Interface variants of an antibody Fv against a HicA family toxin

The target was a bacterial HicA family toxin from a type II toxin-antitoxin system. The site centred on a short loop between two strands, together with nearby loop and helix residues. The binder was an antibody Fv, whose chains are called VH and VL and are each numbered sequentially.

Target sequence: MTGMPVITSKIMIEFLSSLGFKQKRHKGSHKFFRHPDGRTTTVPDHKGEDLGRGITNKILKDAEVTINDFINWR

Starting Fv: VH: EVQLVQSGAEVKKPGSSVKVSCKASGYTFTNIRIHWVRQAPGQGLEWIGEILVGNGNTKYNQKFKDRATLTVDKSTSTAYMELSSLRSEDTAVYYCARYDIMAPYFSLDVWGQGTLVTVSS VL: DIQMTQSPSSVSASVGDRVTITCKASQSVEDELAWYQQKPGKSPKLLIYKAGNLQSGVPSRFSDSGSGTDFTLTISSLQPEDFATYFCQQYRKRPLTFGGGTKVEIK

Predicted complex (target, then binder):
């Protein structure tokens, strides 16, 4: 059961933004996001890099959404 | 039509517990946080906590963390709030309210009718 | 915890009056403030979310202003159905906290 798309930090940030997350600060290439409902996550934004599957899963878990929510968004 | 219907009023003795139910209808129950808020007679509103229905994750007001327990039963689309070690100052109307986590802004846009809990000796 | 202070605690007004209610936060809540209306024996009803955004179906005579710590709810021309208690609520930080309420009464 492995159909996870490769997701860039740019696309992930766009998705989080569509859900209402806002960037609050960053530390180097790591961007911190907060939703008005209190959810938070950190997105590594390394130049030219795709997000790894582990990091993608963590961000989706932090956002309390599924990969299907992402797929339906696109 | 989205509705939250709560269980009926309860009269409790100090030291006991109460469990209030909040049944949802008219929408998908999984992408919803249920918030619990109480209002003592003639007083303002006080937030107790919230639970994400889809995974059971909770956040509590620290004031209630040791006495309140929020749970959900997805098969019946029902959220529960249990408050233990009741005292007279827990006498209040207890409300549930919903928030759709897919929304870009926070809003408690649907409220249950309230459940009066009276704690008396 | 962010303390929310509302004023006045009550106001007597007539139909057609302009009514202004203020809400102060003990620290900045940015624009993360909501307003609710509550009639006796009823649950609260959302009027405004994310300061400046009217909930669907809420009459345009309701508006708010402010950001940071100072917020105002205005009813531009009071109608008979507007006699109720009004609460502000911040959602910038947990625990969610509400103002003490402002009761708008018939003069």
């Amino acid at each position: 059961m492995t159909g996870m798309p490769v997701i860039t930090s740019k696309i992930m940030i766009e998705f989080l933004s569509s859900l209402g997350f806002k960037q609050k600060r960053h530390k180097g290439s790591h961007k911190f996001f907060r939703h008005p409902d209190g959810r938070t996550t950190t997105v590594p934004d390394h130049k030219g890099e795709d997000l790894g599957r582990g990091i993608t899963n963590k961000i989706l878990k932090d956002a309390e959404v599924t990969i299907n929510d992402f797929i339906n968004w696109r | 039509e989205v509705q939250l219907v709560q269980s009926g009023a309860e009269v409790k003795k100090p030291g006991s517990s109460v469990k209030v139910s909040c049944k949802a209808s008219g929408y998908t129950f999984t992408n919803i946080r249920i918030h619990w808020v109480r209002q003592a007679p003639g007083q303002g509103l006080e937030w107790i906590g919230e639970i994400l229905v889809g995974n059971g994750n909770t956040k509590y007001n620290q004031k209630f963390k040791d006495r309140a327990t929020l749970t959900v039963d997805k098969s019946t689309s029902t959220a529960y709030m249990e408050l233990s070690s009741l005292r007279s100052e827990d006498t209040a109307v207890y409300y549930c309210a919903r928030y759709d986590i897919m929304a870009p802004y926070f809003s408690l846009d649907v409220w249950g009718q309230g459940t009066l809990v009276t704690v008396s000796s | 915890d962010i303390q929310m202070t509302q004023s006045p605690s009550s106001v007597s007004a007539s139909v057609g009056d302009r009514v202004t209610i203020t809400c102060k936060a003990s620290q900045s809540v940015e624009d993360e403030l909501a307003w609710y209306q509550q009639k006796p024996g009823k649950s609260p009803k959302l009027l405004i979310y994310k300061a400046g955004n009217l909930q669907s179906g809420v009459p345009s005579r309701f508006s708010d202003s402010g950001s940071g710590t100072d917020f105002t709810l205005t009813i531009s021309s009071l109608q008979p159905e507007d006699f109720a208690t009004y609460f502000c609520q911040q959602y910038r930080k947990r625990p969610l906290t509400f103002g003490g309420g402002t009761k708008v009464e018939i003069k």

In the starting complex, VH CDR3 and VL CDR1 and CDR3 gathered around target Arg34 to Arg39, a stretch with Pro36 and Asp37 at its turn. All three VH CDRs met target Glu64. Each mutant was built on and compared with the reference, meaning the best design up to that point. All structures and outcomes were predicted by a model, and experiments might show otherwise.

VH Leu52Asn scored far above the starting design and became the reference. The leucine, in CDR2, had rested against target Glu64, whereas the asparagine formed a hydrogen bond with it. An amide can donate a hydrogen bond to a carboxylate, which probably made it a better neighbour than a hydrocarbon of similar size.

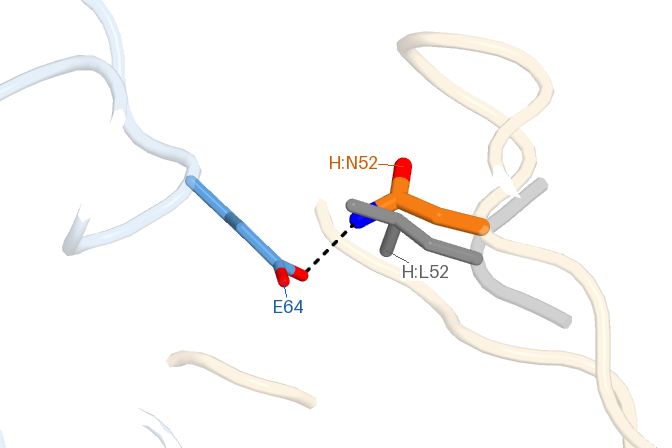
VH Leu52Asn beside target Glu64, with the old side chain in gray, the new one in orange and the target in blue. Each close-up shows one of several predicted models, with close polar atoms joined by dashes; the text counts only contacts that most of the models share.

VH Ile101Asn/VL Glu32Thr was less likely to bind, by the model, and was set aside. In VH CDR3, Asn101 kept the backbone hydrogen bond to target Arg39 but traded packing against Glu64 for a bond to its backbone. VL Thr32 still lay against target Pro36, without the glutamate's salt bridge to Arg34. Backbone hydrogen bonds from VH Ala103 to target His35 and from VL Arg92 to target Arg34 also disappeared. New polar contacts from VH Arg33 and Tyr99 apparently did not compensate.

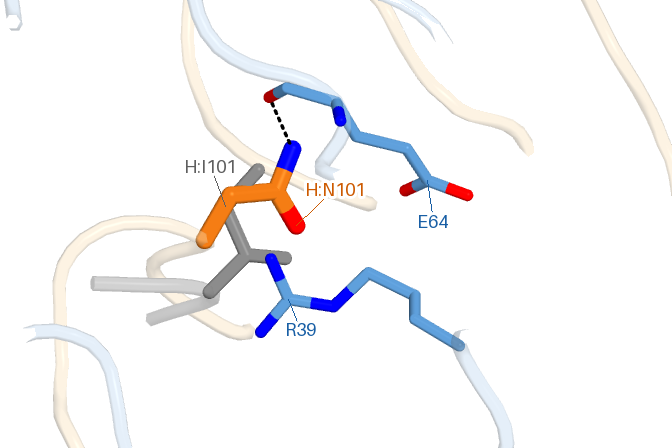
VH Ile101Asn with target Arg39 and Glu64.

VH Asn52Leu with VL Glu32Val/Arg92Tyr scored far below the reference. The replaced residues had supplied the hydrogen bond to target Glu64, and the salt bridge and backbone hydrogen bond to Arg34. The model could not place this mutant reliably, so its contacts were unknown, although weakening polar anchors on both chains was a plausible cause.

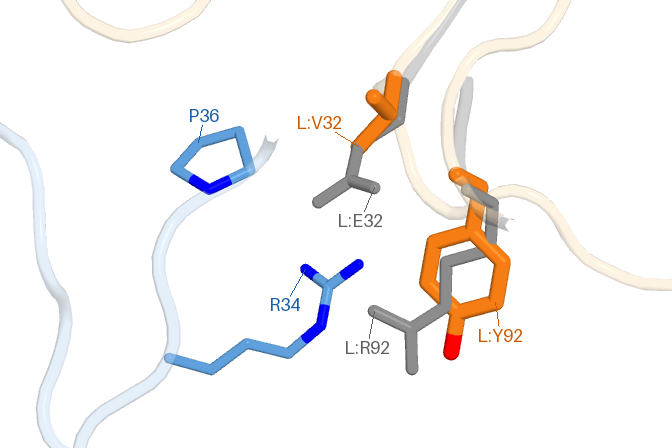
VL Arg92Tyr and Glu32Val, overlaid on the reference pose, with target Arg34 and Pro36.

The model rated VH Tyr99Ile/Tyr105Trp much less likely to bind. Tyr99 had both hydrogen bonded to and pressed against target Asp37, which the isoleucine hardly reached. Trp105, like the tyrosine before it, only grazed target His35 and Pro36. Loss of the polar ring at VH 99 seemed the likelier cause, even though VH Arg33 gained contacts with target Asp37 and Arg39, but the changes were not separated.

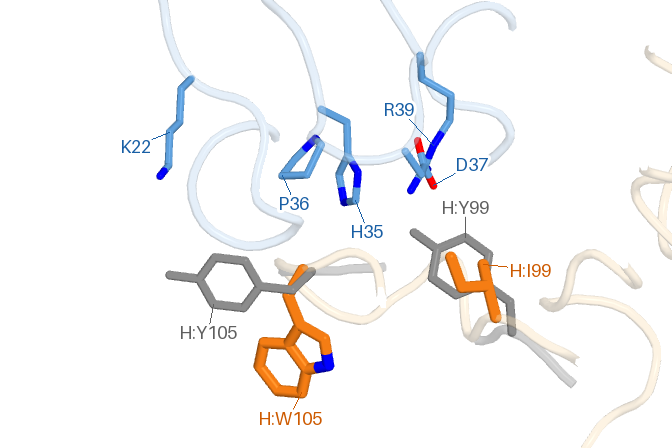
VH Tyr99Ile/Tyr105Trp with target Lys22, His35, Pro36, Asp37 and Arg39.

VH Tyr99Arg/Pro104Tyr with VL Arg92Asp fell far below the reference. It replaced the ring bonded to target Asp37, a proline that may shape VH CDR3, and the VL CDR3 residue whose backbone bonded to target Arg34. The new charges at VH 99 and VL 92 might have seemed complementary to the target, but no dependable pose emerged from which to judge them.

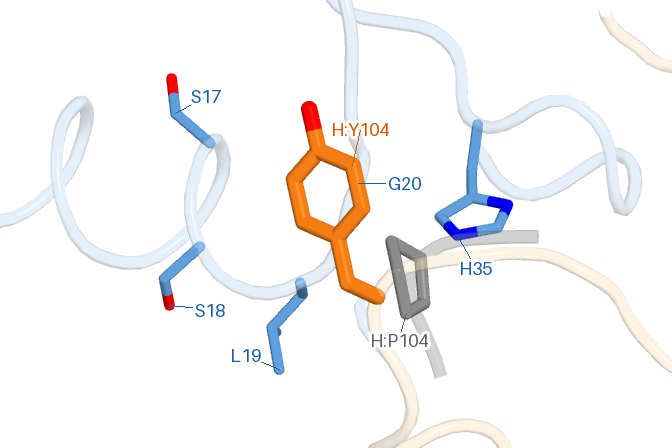
VH Pro104Tyr with target Ser17 to Gly20 and His35.

VH Tyr99His with VL Val29Ile/Glu32Ser was more likely to bind, by the model, and all three changes were carried forward. His99 preserved both the hydrogen bond and the packing with target Asp37, using a smaller polar ring. VL 29 had no lasting target contact before or after, and VL Ser32 gave up the contacts with target Arg34 and Pro36. Histidine may suit the aspartate better, but the contacts did not explain the gain or assign it to one change.

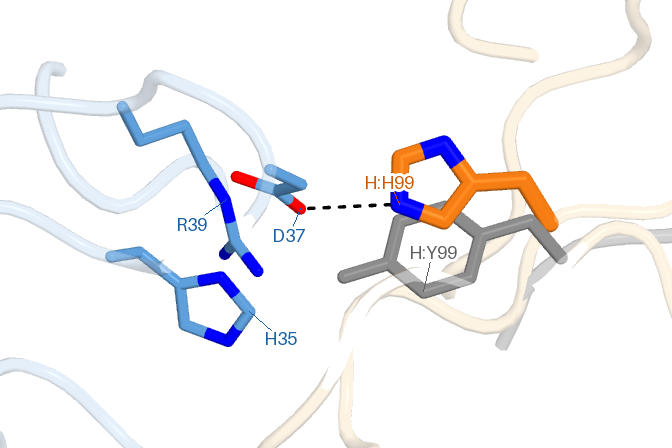
VH Tyr99His with target His35, Asp37 and Arg39.

VL Ser32Glu/Tyr91Leu scored above that reference and replaced it. The restored glutamate settled against target Pro36, though without its earlier salt bridge. Leu91 made much lighter contact with Pro36 than the tyrosine had, while VH Phe106 now packed against that proline and VL Arg92 stopped packing against target Arg34. The pair may have allowed a better fit around the exposed proline ring.

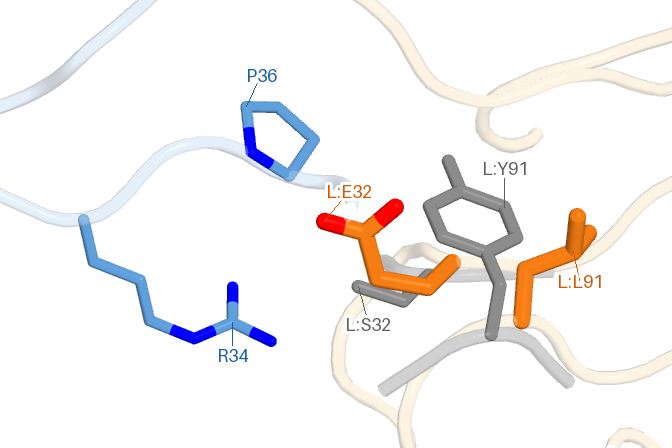
VL Ser32Glu/Tyr91Leu with target Arg34 and Pro36.

With VH Asn52Asp/Phe106Tyr, predicted binding became far less likely, and the reference stood. No reliable complex was obtained. Aspartate would put a negative charge where the amide had bonded to target Glu64, and tyrosine would add a hydroxyl to the ring lying on target Pro36 and Asp37. Either could have contributed.

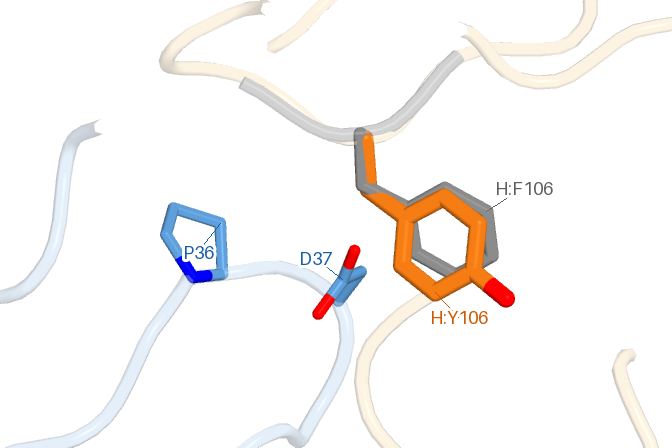
VH Phe106Tyr, overlaid on the reference pose, with target Pro36 and Asp37.

VL Leu91Ile scored below the reference. Both isomers only brushed target Pro36, but the mutant lost the packing of VL Glu32 on that proline. Branching nearer the backbone may have disturbed neighbouring residues. A new contact from VH Met102 to target Asp69, and the separation of VL Lys50 from the like-charged target Lys22, were apparently not enough to offset this.

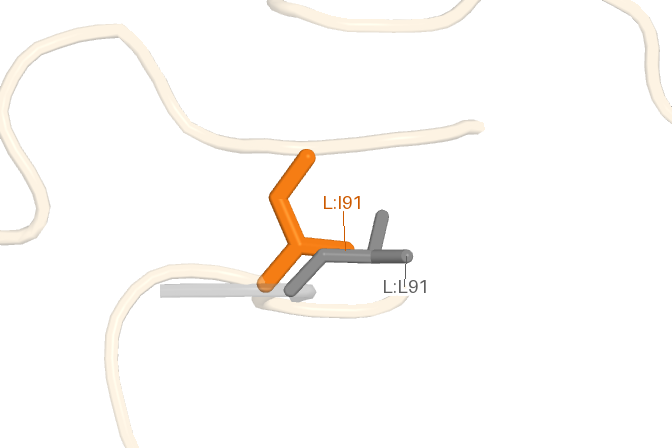
VL Leu91Ile, with no target residue near enough to be drawn.

VH Asn52Leu, made alone, left the Fv less likely to bind, by the model. The hydrogen bond to target Glu64 reverted to simple packing, and no other contact changed. This agreed with the first mutant and supported a preference for a hydrogen bond donor here in a second sequence background.

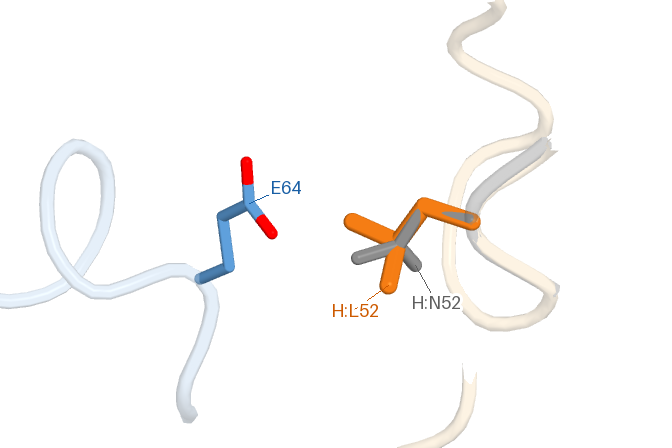
VH Asn52Leu with target Glu64.

For VH Pro104Phe, the score was below that of the reference. Proline had skimmed target Leu19, Gly20, His35 and Pro36, whereas phenylalanine lay against Ser18 and Gly20. Closer contact thus brought no benefit, perhaps because proline's restricted backbone helped hold CDR3 in shape.

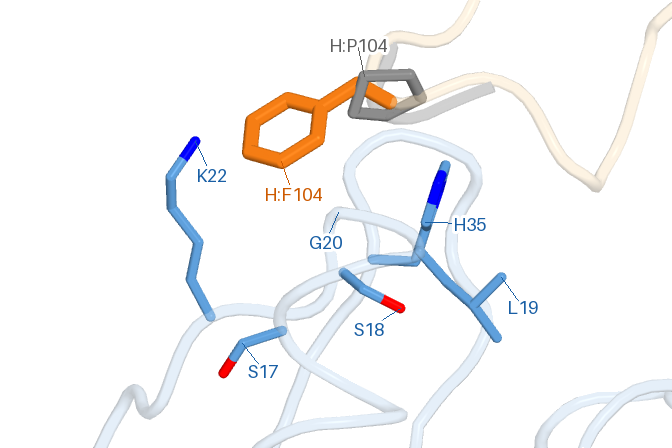
VH Pro104Phe with target Ser17 to Gly20, Lys22 and His35.

VH Ile101Thr/Met102Leu with VL Leu91Phe was far less likely to bind, by the model. VH Thr101 kept the backbone bond to target Arg39, but its packing moved from Glu64 to Arg39. VH Leu102 scarcely reached target Leu19 and Val65, the hydrophobic pair that the longer methionine had covered. VL Phe91 packed against target Pro36 while VH Phe106 lost that contact, suggesting that the two rings competed for it. The cost could not be divided among the changes.

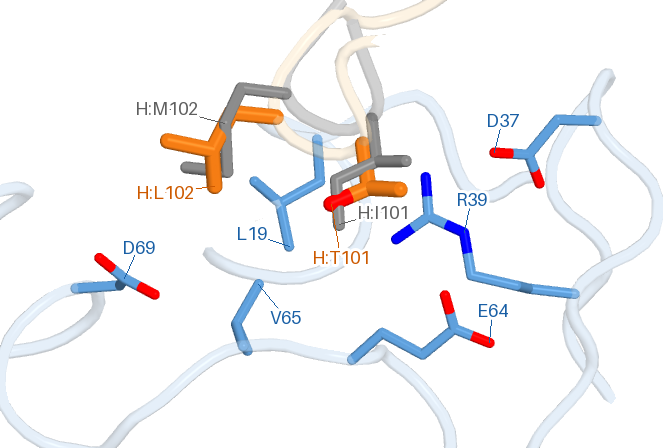
VH Ile101Thr/Met102Leu with target Leu19, Asp37, Arg39, Glu64, Val65 and Asp69.

VH Asn31Glu/Ile101Gln scored far below the reference. In CDR1, Asn31 had hydrogen bonded to Asp69 on a target helix, and the glutamate instead brought a negative charge close to it, probably causing repulsion. Gln101 retained the backbone bond to target Arg39 but exchanged packing on Glu64 for a hydrogen bond to its backbone.

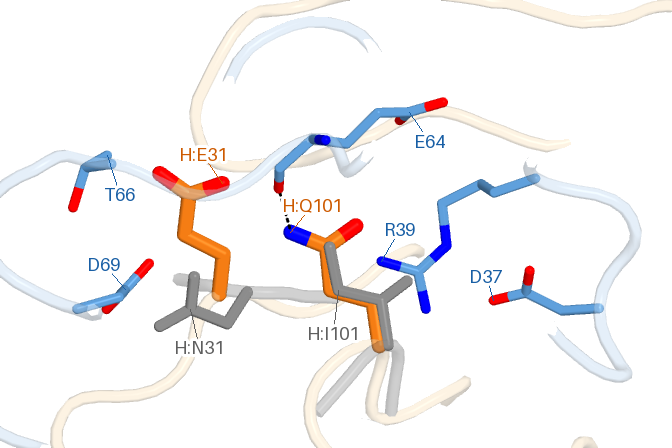
VH Asn31Glu/Ile101Gln with target Asp37, Arg39, Glu64, Thr66 and Asp69.

On its own, VH Ile101Gln was less likely to bind, by the model. The glutamine hydrogen bonded to target Glu64 and leaned on Arg39, but VH Met102 lost its packing on target Val65, as did VL Glu32 on target Pro36. Isoleucine may have supported the surrounding fit better. The drop was smaller than for the preceding pair, implying that VH Asn31Glu had carried a cost of its own.

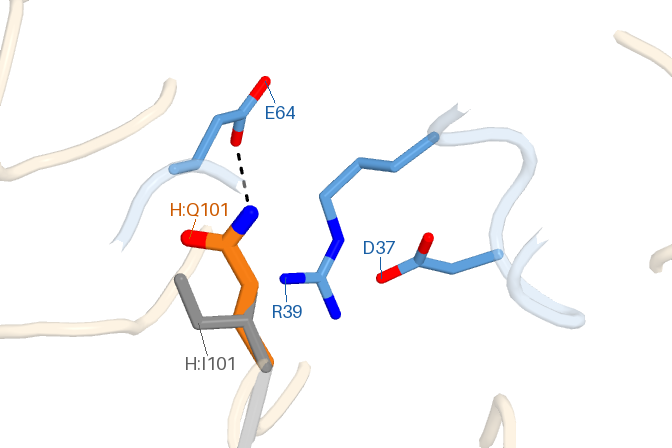
VH Ile101Gln with target Asp37, Arg39 and Glu64.

VH Pro104Thr came in below the reference. Threonine sat more closely against target Leu19 and Gly20 than proline had, while VL Glu32 no longer packed on target Pro36. A small polar residue and a large aromatic one had now each added local contact and scored lower, consistent with a structural role for the proline.

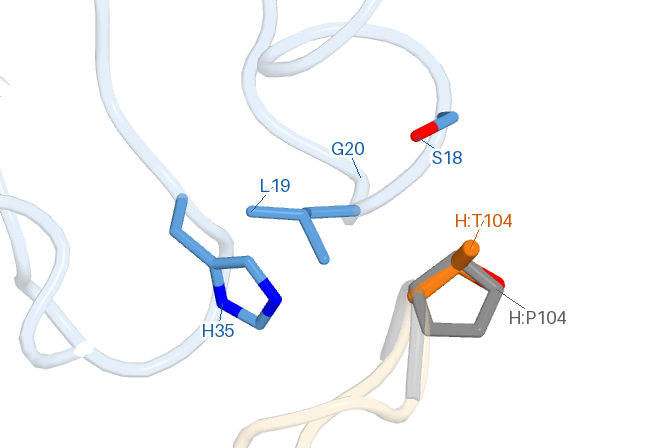
VH Pro104Thr with target Ser18, Leu19, Gly20 and His35.

The model judged VL Glu32Tyr less likely to bind. Tyrosine rested on target Pro36 as the glutamate had, but the backbone hydrogen bond from VL Arg92 to target Arg34 was lost. The bulkier ring may have displaced that part of VL CDR3, or the acid may have eased the approach of the two arginines.

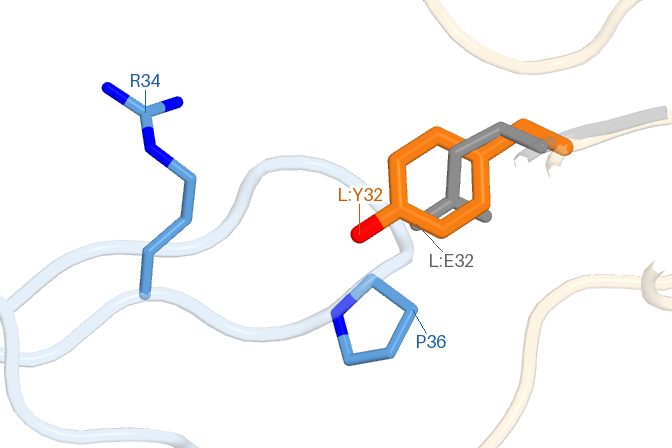
VL Glu32Tyr with target Arg34 and Pro36.

VH Asn55Asp/Tyr105Arg with VL Arg92Trp scored far below the reference. Both VH positions had been marginal: residue 55 lost a faint contact with target Glu64, and residue 105 kept only a faint one with His35. VL Trp92 removed the like-charge pairing with target Arg34 but also lost the backbone bond to it, and VL Glu32 came off target Pro36. These VL losses offered a possible explanation, though no change was isolated.

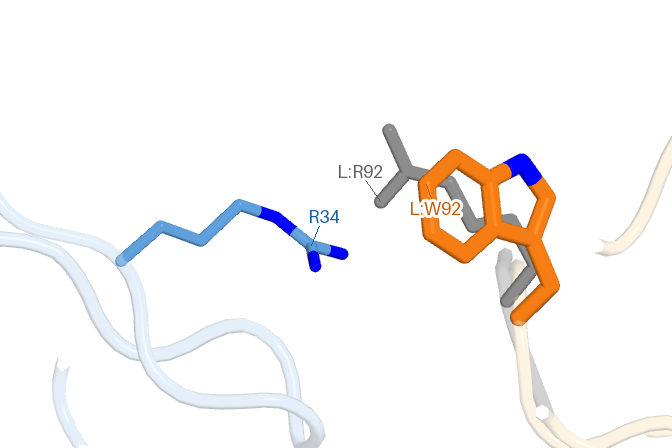
VL Arg92Trp with target Arg34.

VH Arg33Lys/Tyr105Leu was less likely to bind, by the model. Lys33 kept the salt bridge to target Glu64 and avoided the arginine's closeness to target Arg39, while Leu105 remained peripheral. Elsewhere, the contacts shifted as they had with VL Leu91Ile, including the loss of VL Glu32 packing on target Pro36. The contacts gave no clear reason for the result.

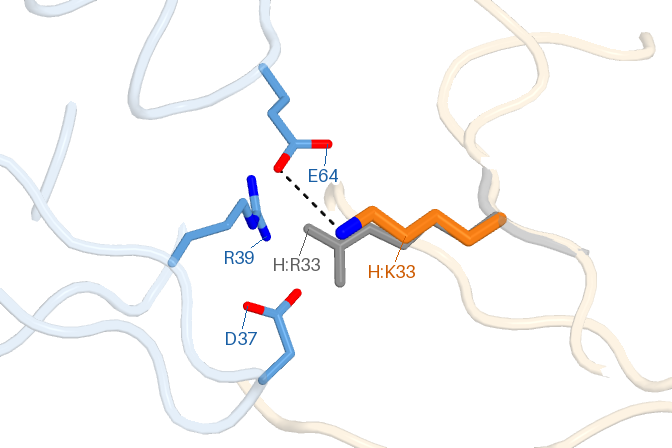
VH Arg33Lys with target Asp37, Arg39 and Glu64.

The best design overall carried VH Leu52Asn/Tyr99His and VL Val29Ile/Tyr91Leu, with VL 32 back at its original glutamate. It scored far above the starting design, and its interface was predicted with confidence.

Final Fv: VH: EVQLVQSGAEVKKPGSSVKVSCKASGYTFTNIRIHWVRQAPGQGLEWIGEINVGNGNTKYNQKFKDRATLTVDKSTSTAYMELSSLRSEDTAVYYCARHDIMAPYFSLDVWGQGTLVTVSS VL: DIQMTQSPSSVSASVGDRVTITCKASQSIEDELAWYQQKPGKSPKLLIYKAGNLQSGVPSRFSDSGSGTDFTLTISSLQPEDFATYFCQQLRKRPLTFGGGTKVEIK

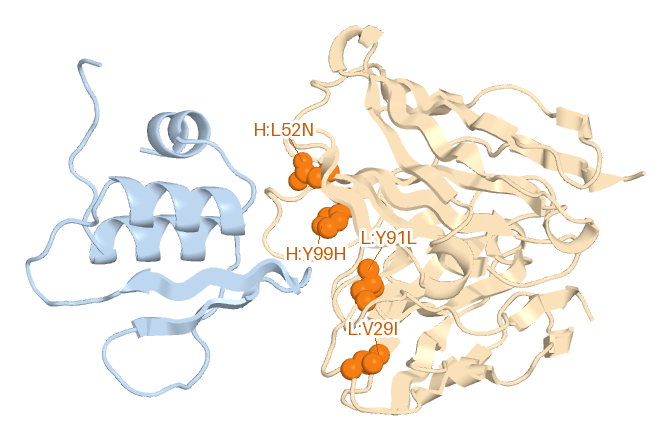
The whole final complex, with the target in pale blue, the binder in pale orange and the side chains that differ from the start as orange spheres.

Taken together, the predictions favored hydrogen bond donors facing the target's acidic residues. The clearest case was VH Asn52 at target Glu64, alongside the salt bridge from VH Arg33. A polar ring at VH 99, histidine in the best design, served target Asp37, and VH Asn31 served Asp69. In VH CDR3, the favored arrangement was hydrophobic, with Ile101 against target Glu64, Met102 on Leu19 and Val65, and Phe106 on Pro36 and Asp37, while VH Pro104 was retained. On VL, Glu32 and Leu91 were favored together near target Pro36. Hydrogen bonds involving the backbone tied VH 101 and 103 and VL 92 and 94 to the target's Arg34 to Arg39 stretch.

The predictions disfavored leucine at VH 52, glutamine at VH 101, replacement of VH Pro104, tyrosine at VL 32 and isoleucine at VL 91. On the weaker evidence of combined changes, they also argued against acids at VH 31 or 52, other polar residues at VH 101, loss of the ring at VH 99 and replacement of VL Arg92. An added contact or a relieved charge clash was generally not favored when existing packing or backbone bonds were lost with it.